# Design review: heavy-chain and light-chain edits on an antibody against MutT

The target is the DNA mismatch repair protein MutT from Actinocatenispora sera; proteins of this family are known for clearing oxidised nucleotides. The binder is an antibody Fv, a heavy-chain and a light-chain variable domain. No laboratory measurement stands behind what follows: structures and binding effects alike are computational predictions.

Target sequence: MRRIAAVAGILVRDDRLLLVRQQFRVRGFWSLPGGTVEDGESLLAALSRELVEETGLRPGPVVRLAHVTELCTPSFLSTAHVFVVAGWSAVDGFAGDPAGEVVASEFVPLSTARERIATLPFPAMREPLLGYLSGDTDRFYSYVADGSLTEARRTVPG

Starting binder: VH: QVQLVQSGAEVQKPGASVKVSCKASGYDFDDDFINWVRQATGQGLEWMGWMDVDEGVSGYAQKFQGRVTLTRNTSISTAYMELTSLRSEDTAVYYCATDDIWFIFRYDGFPYWGQGTLVTVSS VL: DIQLTQSPSSLSASVGDSVTITCRASQGISKKYAWYQQRPGKVPEVLIYAGSFRPSGVPSRFSGSGSGTDFTLTISSLQPEDVATYYCQKDKMKTVTFGQGTRLEIK

Structure prediction before any mutation:
């Protein structure tokens, strides 16, 4: 079984949340900026790299953990660390995501963010973030998916 | 488990058309793309196109644009590839394959393949 | 469009050898690529997934790595059942490209 580490960032300014538009062929969705952790890379290094690549924003030193999401499938186990980033600076010369997968980034009002996140077809991404935005204090989410990420279900001990 | 089962071998004459079916099971058919790949005897793999099953939209390799049509019937979880104006060089095994059904991590690769359908074009 | 060129196009080696197959992209690509094994008379099977991940049941002697435009598949202790043709693949959002293949034979 493969083990995958991922990171994502929650950046809020003036009651606006930073979201990115990810696009694959004719399909797309809005999500937090983030991505997989590369070999030899710390979680915070991965967070900084992904934010710069996807949004042109370099995170500052004040970062805290919002929650961790585990997803177990027949093919892999992933763990995503979602961080709240308190401050950032823009990098010079941002020309977009080098891989071409993130096609937009935008600070949107929290009401718009909720609407966009509510349309995410993946419960393991959608539910923890909606919970966070609603003031939920849960810091750990575990999901199981058996054949489709759209039908992943949350699990709890006991 | 994820499974792709294709229609049986075909023999066709030059100038005819062929339509190969690919029935999917073990996952939500509408969640993913179906790719079509062919392989002539002794040759490499050649990608033909993808089908977005939910939207019914396709993308084609330039070589096949205008000759290949990808369709599906979601009520029976079946994808189709039709190739027209057949020539002898179209003799090949034709495969359907899923994209990575875990696409939120954007992995390259087709994890599940059909068994292949031999199409023979002979005069 | 990206072209993938595999090297060598064919390879003959002995059981127990370590062999390396290279896939070169015509331009820089992400580390997200795949390797396939196709044994004689069989359908292609994914061997290395997302650049370095092995599916369940793929022996640990198979490994993938990559840097810039060059990506490699290594078989660290060749076995008789490894006789196959090996393909690399890249999915660049709207199009998919396969390498031309590398045929592996046992001496």
């Amino acid at each position: 079984m493969r083990r995958i580490a991922a990171v994502a960032g929650i950046l809020v300014r003036d009651d606006r949340l930073l979201l990115v538009r990810q696009q694959f062929r004719v399909r797309g969705f809005w999500s937090l900026p983030g991505g997989t952790v590369e070999d030899g890379e710390s979680l915070l290094a991965a967070l900084s790299r992904e934010l710069v690549e996807e949004t042109g924003l370099r995170p500052g030193p004040v970062v805290r953990l919002a929650h961790v999401t585990e997803l177990c499938t027949p093919s892999f186990l992933s763990t995503a660390h979602v961080f709240v980033v308190a401050g950032w600076s823009a990098v010079d010369g941002f020309a977009g995501d080098p891989a071409g997968e993130v096609v937009a980034s935008e600070f949107v009002p929290l009401s718009t963010a909720r609407e966009r996140i509510a349309t995410l077809p993946f419960p393991a991404m959608r539910e923890p973030l909606l919970g966070y935005l609603s003031g939920d204090t849960d810091r750990f989410y575990s999901y199981v998916a058996d054949g489709s990420l759209t039908e992943a279900r949350r699990t709890v001990p006991g | 488990q994820v499974q792709l089962v294709q229609s049986g071998a075909e023999v066709q004459k030059p100038g005819a058309s062929v339509k190969v079916s690919c029935k999917a099971s073990g996952y939500d058919f509408d969640d993913d793309f179906i790719n079509w790949v062919r392989q002539a005897t002794g040759q490499g793999l050649e990608w033909m196109g993808w089908m977005d099953v939910d939207e019914g939209v396709s993308g084609y390799a330039q070589k096949f644009q205008g000759r290949v049509t990808l369709t599906r019937n979601t009520s029976i979880s079946t994808a189709y590839m039709e190739l027209t104006s057949l020539r002898s060089e179209d003799t090949a095994v034709y495969y359907c394959a899923t994209d990575d059904i875990w696409f939120i991590f954007r992995y390259d690769g087709f994890p599940y393949w059909g068994q292949g359908t031999l199409v023979t074009v002979s005069s | 469009d990206i072209q993938l060129t595999q090297s060598p196009s064919s390879l003959s080696a002995s059981v127990g050898d370590s062999v390396t197959i290279t896939c070169r992209a015509s331009q820089g690509i992400s580390k997200k690529y795949a390797w396939y094994q196709q044994r004689p008379g069989k359908v292609p099977e994914v061997l290395i997934y997302a650049g370095s991940f092995r599916p369940s049941g793929v022996p640990s002697r198979f490994s993938g790595s990559g840097s810039g435009t060059d990506f490699t598949l290594t078989i660290s202790s060749l076995q008789p059942e490894d006789v196959a043709t090996y393909y690399c693949q890249k999915d660049k959002m709207k199009t998919v490209t396969f390498g031309q293949g590398t045929r592996l034979e046992i001496k």

Residues are numbered sequentially along each chain, not by an antibody scheme.

## The site

The target offers a mixed surface. Arg2, Arg25 and Arg27 supply positive charge, Glu38 and Glu101 supply negative charge, and Phe24, Phe29, Phe76, Phe122 and Met125 form greasy patches between them. In the starting model, heavy-chain Asp52 and Asp99 pair with Arg27 and Arg25, while light-chain Lys31 and Lys32 pair with Glu38 and Glu101. The long third heavy-chain loop, CDR-H3, lays Trp102, Phe103, Ile104 and Phe105 over the nonpolar ground.

Each candidate below is compared with the parent, meaning the best design so far.

## Heavy-chain Asp28Ile, Ile101Phe and Tyr107Leu

The first candidate changes Asp28 in CDR-H1 and Ile101 and Tyr107 in CDR-H3. The short version: likely better binding, so it becomes the parent. Asp28 sits close to the target's Glu151, like charge facing like. Ile28 instead packs against Thr73, Pro74, Ala145, Asp146, Ser148 and Leu149. Phe101 gains contact with Phe24, Arg27 and Phe29, where Ile101 has no steady partner. Leu107 gives up Tyr107's packing on Ile4. Swapping a repelled charge for nonpolar contact probably helps, though the edits are not separated.

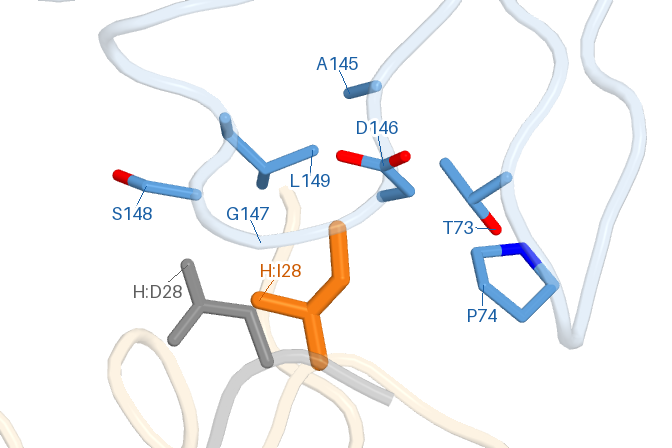
Heavy-chain Asp28Ile near target residues Thr73, Pro74, Ala145, Asp146, Gly147, Ser148 and Leu149, with the old side chain in gray, the new one in orange and the target in blue; the old binder is laid onto the new pose. Each close-up shows one of several predicted models, with close polar atoms joined by dashes; only those that persist from model to model count as bonds in the text.

## Heavy-chain Tyr112Met

This lone edit falls near the end of CDR-H3. The Tyr112Met candidate is likely to bind the target less avidly than the parent, which stays in place. Tyr112 makes only slight contact with the target's Arg2 and Ser75, and Met112 makes none that lasts. Ile28 also loses its packing on Pro74 and Asp146. Losing a polar aromatic side chain may matter here, but such a faint direct contact explains little by itself.

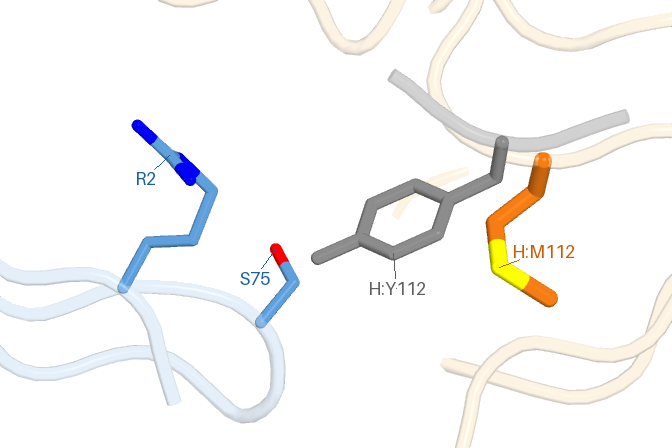
Heavy-chain Tyr112Met beside target residues Arg2 and Ser75.

## Heavy-chain Ile28Thr, Asp54Glu and Asp108Tyr

These edits touch CDR-H1, CDR-H2 and CDR-H3 in turn. For this candidate, the modelled interface with the target binds worse, and the parent stands. Thr28 gains hydrogen bonds to Gly147 and Ser148 but gives up Ile28's broad packing, including that on Thr73, Pro74 and Leu149. Glu54 grazes Arg27 just as Asp54 does. Tyr108 packs on Glu101, where Asp108 had set like charges together. The smaller, more polar Thr28 may cost more than its hydrogen bonds return, but the grouping leaves this unproven.

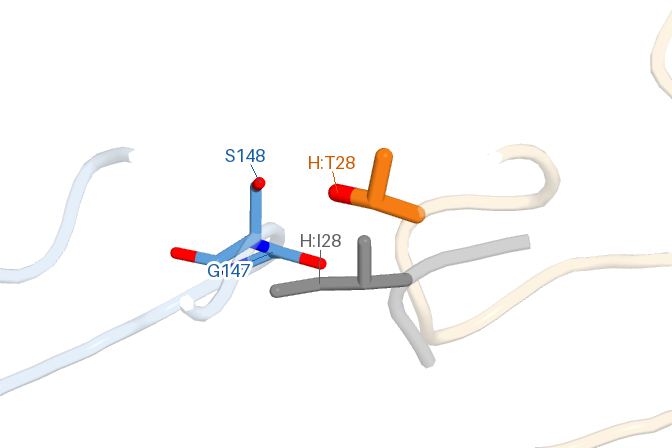
Heavy-chain Ile28Thr beside target residues Gly147 and Ser148, with the old binder laid onto the new pose.

## Heavy-chain Arg106Lys

One CDR-H3 side chain changes, and its positive charge remains. The outcome for Arg106Lys: binder likely tighter than the parent, so the edit is carried forward. Arg106 packs on Phe24 and forms a salt bridge with Glu101. Lys106 packs on both residues and adds a hydrogen bond to Gln22, although the salt bridge is absent from this model. Light-chain Phe53 also comes to pack on Val37, Glu38 and Asp39. Keeping a positive charge by Glu101 while gaining a polar partner plausibly accounts for the gain.

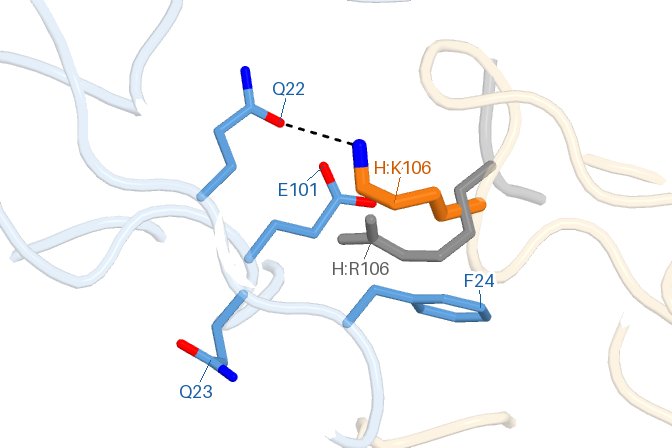
Heavy-chain Arg106Lys among target residues Gln22, Gln23, Phe24 and Glu101.

## Heavy-chain Phe33Tyr, Asp54Glu and Phe105Ile

The edits fall in CDR-H1, CDR-H2 and CDR-H3. With all of them in place, the candidate is predicted to associate with the target less readily than the parent, which is kept. Tyr33 packs on Phe24, Arg25 and Arg27 exactly as Phe33 does, and Glu54 again only grazes Arg27. Ile105 holds on to Ile4 but trades Arg2 and Phe76 for Ala6 and Thr36. These contacts do not show which edit is responsible.

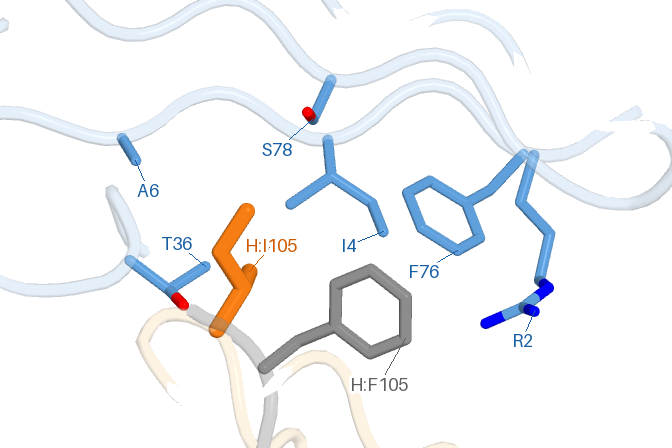
Heavy-chain Phe105Ile among target residues Arg2, Ile4, Ala6, Thr36, Phe76 and Ser78.

## Heavy-chain Glu55Gln

This edit removes a negative charge from CDR-H2. When introduced into this binder, Glu55Gln is predicted to impair binding to the target, and it is not kept. Both side chains pack on Val26, so the direct contact looks unchanged. Further off, Trp102 gains Ile4 but loses Leu71, Phe122 and Met125. Since Val26 lies between Arg25 and Arg27, the missing negative charge may be part of the cost.

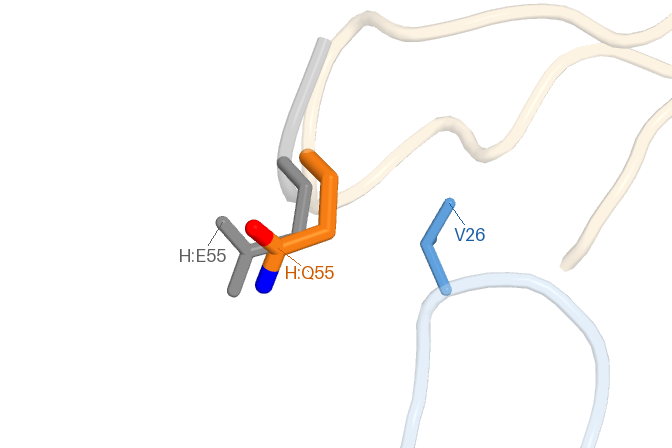
Heavy-chain Glu55Gln beside target residue Val26.

## Heavy-chain Asp31Asn and Phe105Ser

Here a CDR-H1 acid becomes its neutral amide and a CDR-H3 aromatic becomes a small polar residue. The short version: likely better binding, and the pair becomes part of the parent. Asn31 keeps the backbone hydrogen bond to Arg27 and the contacts with Leu149, but loses Asp31's hydrogen bond to Ser148. Ser105 keeps Ile4 and drops Arg2 and Phe76. Contacts shrink at both positions, so they do not explain the gain, nor can it be assigned to either edit.

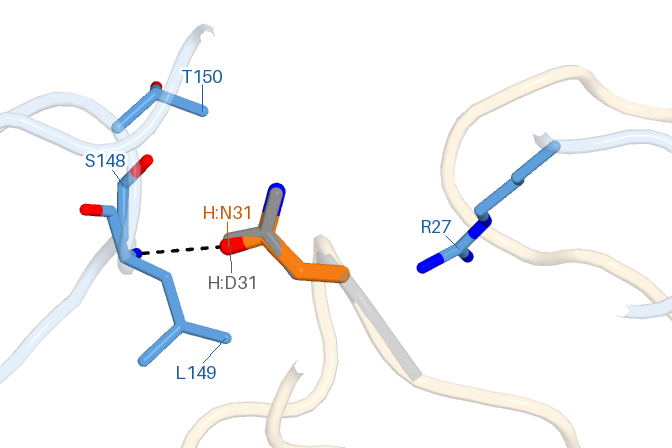
Heavy-chain Asp31Asn among target residues Arg27, Ser148, Leu149 and Thr150.

## Light-chain Phe53Leu

This edit trades one nonpolar side chain for another in CDR-L2. The Phe53Leu candidate is likely to bind the target about as well as the parent, which is retained. Leu53 still packs on Glu38 and Asp39 but no longer on Val37. Heavy-chain Lys106 also loses its contacts with Glu101, without a predicted penalty. A nonpolar side chain of either shape seems to be enough here.

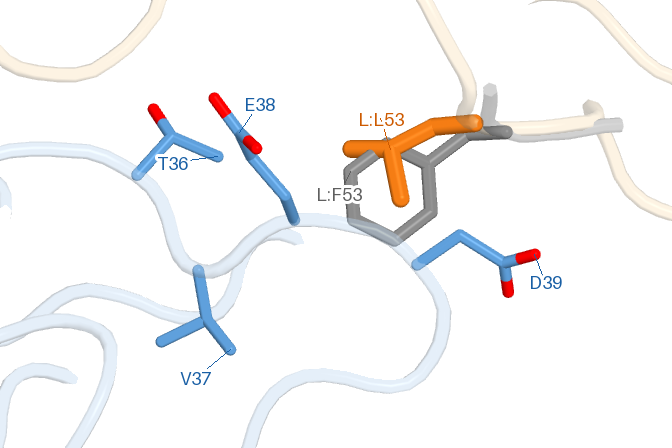
Light-chain Phe53Leu among target residues Thr36, Val37, Glu38 and Asp39.

## Heavy-chain Asp100Asn

This CDR-H3 edit removes a charge while barely changing size. For the Asp100Asn candidate, the interface with the target is expected to bind worse, so Asp100 stays. Asp100 has a salt bridge, packing and a backbone hydrogen bond to Arg2, plus a hydrogen bond to Ser75. Asn100 keeps only the bond to Ser75. The likely reason is that a neutral side chain cannot pair with Arg2's positive charge.

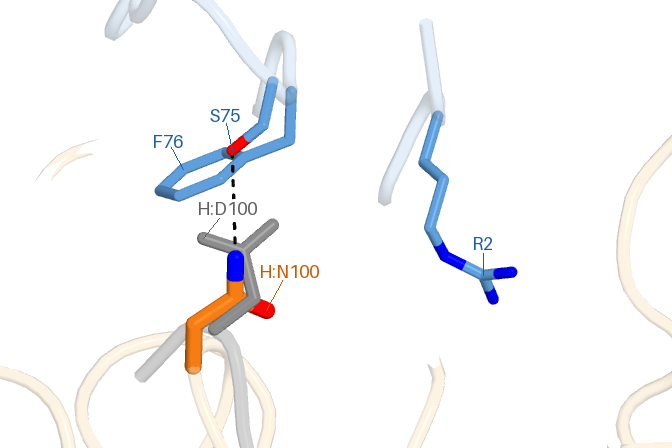
Heavy-chain Asp100Asn among target residues Arg2, Ser75 and Phe76.

## Heavy-chain Pro111Asp and light-chain Gly28Tyr

One edit adds an acid to CDR-H3, the other a large aromatic to CDR-L1. The outcome for the pair: binder likely much looser than the parent, which is unchanged. Asp111 adds a salt bridge to Pro111's packing on Arg2, and light-chain Tyr28 newly packs on Pro98. Meanwhile, Asp100 loses its packing and backbone hydrogen bond to Arg2. The new acid may disturb that existing partnership, though Gly28Tyr could equally be to blame.

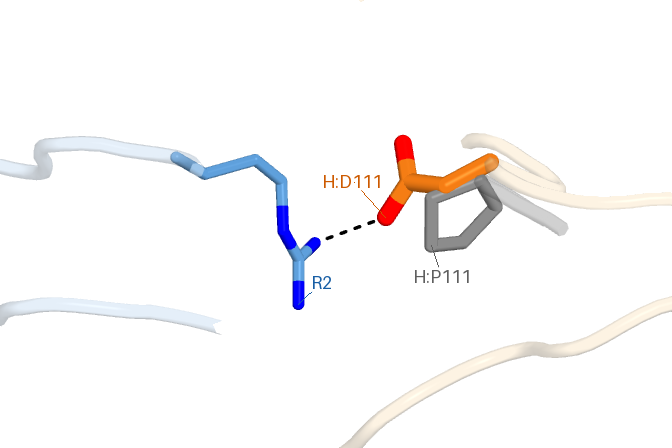
Heavy-chain Pro111Asp beside target residue Arg2.

## Heavy-chain Asn31Arg and Leu107Val, light-chain Val96Ile

These edits lie in CDR-H1, CDR-H3 and CDR-L3. The candidate carrying them is predicted to associate far less readily with the target than the parent does, and none is kept. Arg31 retains the backbone hydrogen bond to Arg27 and packs on Phe122 and Leu149, but loses Asn31's hydrogen bond to Leu149. Val107 loses Leu107's packing on Phe24, while Ile96 only skims Arg25, as Val96 does. Placing positive Arg31 near positive Arg27 is a plausible part of the problem.

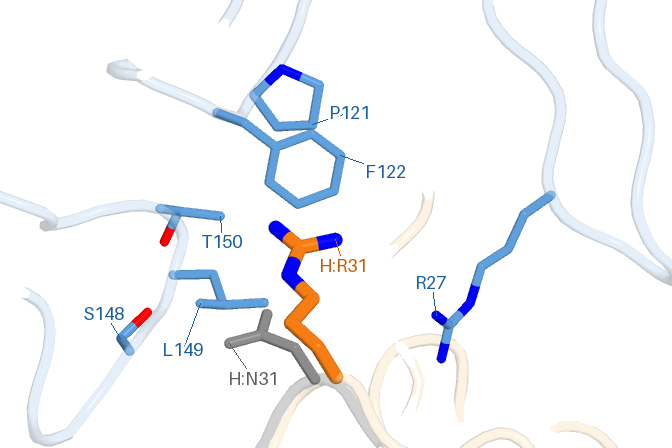
Heavy-chain Asn31Arg among target residues Arg27, Pro121, Phe122, Ser148, Leu149 and Thr150.

## Light-chain Lys31His

This CDR-L1 edit replaces a fully charged side chain with one that is often neutral. When introduced into this binder, Lys31His is predicted to have no effect on binding to the target, and the parent keeps Lys31. Lys31 forms a salt bridge with Glu38; His31 forms a hydrogen bond to the same residue. Either polar link appears to serve.

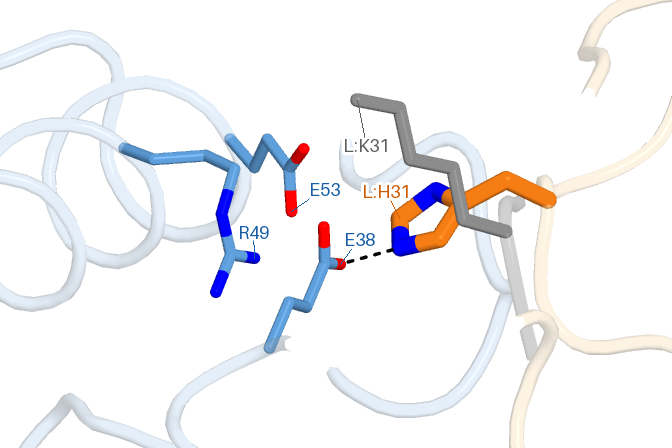
Light-chain Lys31His among target residues Glu38, Arg49 and Glu53.

## Heavy-chain Phe33His and Phe103Gly, light-chain Tyr49Trp

The edits affect CDR-H1, CDR-H3 and the light-chain framework. The short version: likely much worse binding, with the parent kept. His33 gains a hydrogen bond to Arg25 but loses packing on Arg27. Phe103 packs on Phe29, Ser31, Phe122 and Met125, whereas Gly103 just brushes Phe29 and Met125. Trp49 packs on Arg2. Removing the whole Phe103 side chain from a greasy patch is a likely contributor, though not an isolated one.

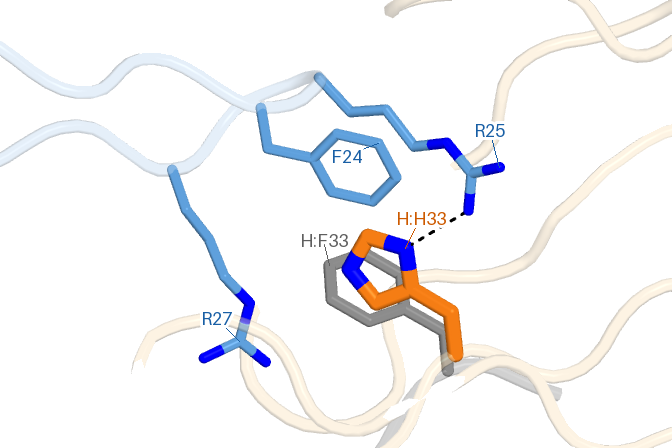
Heavy-chain Phe33His among target residues Phe24, Arg25 and Arg27.

## Heavy-chain Phe33Leu and Val57Ile

Both edits, in CDR-H1 and CDR-H2, swap one nonpolar residue for another. This candidate is likely to bind the target far less avidly than the parent, which remains. Leu33 packs on the same Phe24, Arg25 and Arg27 as Phe33, but Ile57 has only a weak touch on Val26 where Val57 packs. Asp99 also loses its salt bridge with Arg25, a plausible cost given the opposite charges.

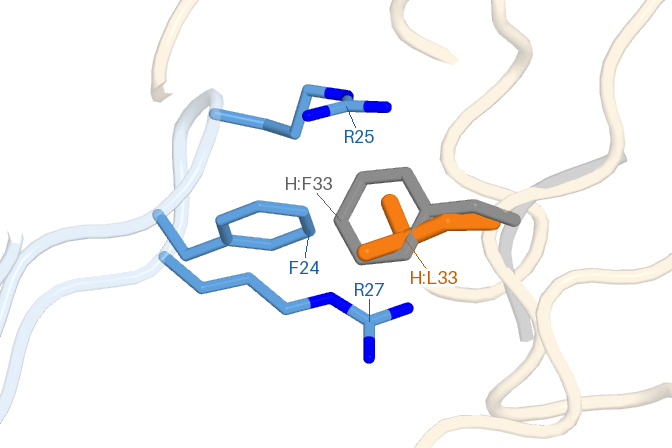
Heavy-chain Phe33Leu among target residues Phe24, Arg25 and Arg27.

## The design that stands

The best design carries heavy-chain Asp28Ile, Asp31Asn, Ile101Phe, Phe105Ser, Arg106Lys and Tyr107Leu, with the light chain unchanged. It is predicted to bind far better than the starting binder, through a confidently modelled interface.

Final binder: VH: QVQLVQSGAEVQKPGASVKVSCKASGYIFDNDFINWVRQATGQGLEWMGWMDVDEGVSGYAQKFQGRVTLTRNTSISTAYMELTSLRSEDTAVYYCATDDFWFISKLDGFPYWGQGTLVTVSS VL: DIQLTQSPSSLSASVGDSVTITCRASQGISKKYAWYQQRPGKVPEVLIYAGSFRPSGVPSRFSGSGSGTDFTLTISSLQPEDVATYYCQKDKMKTVTFGQGTRLEIK

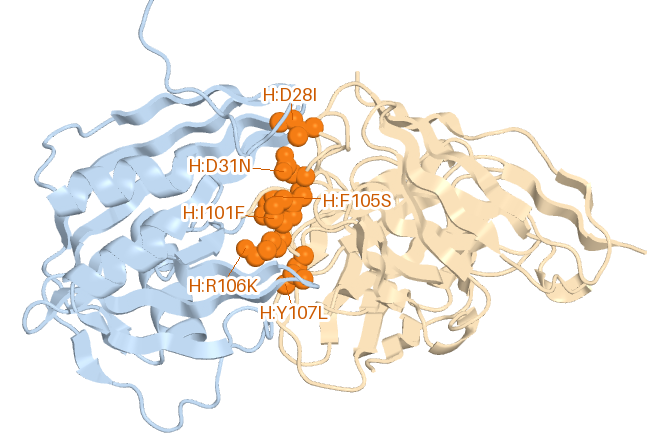
The whole final complex, with the target in pale blue, the binder in pale orange and the side chains that differ from the start shown as orange spheres.

## What this target wants from a binder

The predictions favor negative charge facing the target's arginines. Heavy-chain Asp100 has the clearest support, since neutral Asn alone weakens predicted binding; Glu55 is also better kept than Gln. Asp52 and Asp99 pair with Arg27 and Arg25 in the final model, but were never edited directly. An extra acid at 111 is best avoided, with the caution that it was tried only alongside another edit.

Near Glu101, a positive side chain at heavy-chain 106 suits the site, and Lys is favored over Arg. Light-chain 31 needs only a polar partner for Glu38, as Lys and His fare alike, and light-chain 53 accepts Phe or Leu.

For nonpolar contact, the predictions favor Ile at heavy-chain 28 and Phe at 33, 101 and 103, though all the evidence at these positions comes from grouped edits. Tyr, His and Leu at 33 each appear in a weaker candidate. Tyr112 is worth keeping on the strength of a single edit, even though its contacts are faint.

Positions 31 and 105 of the heavy chain call for more caution. Asn31 and Ser105 arrive together in a better candidate, so their separate value is unknown. Arg at 31, beside Arg27, is best avoided, though it too was tried only in a group.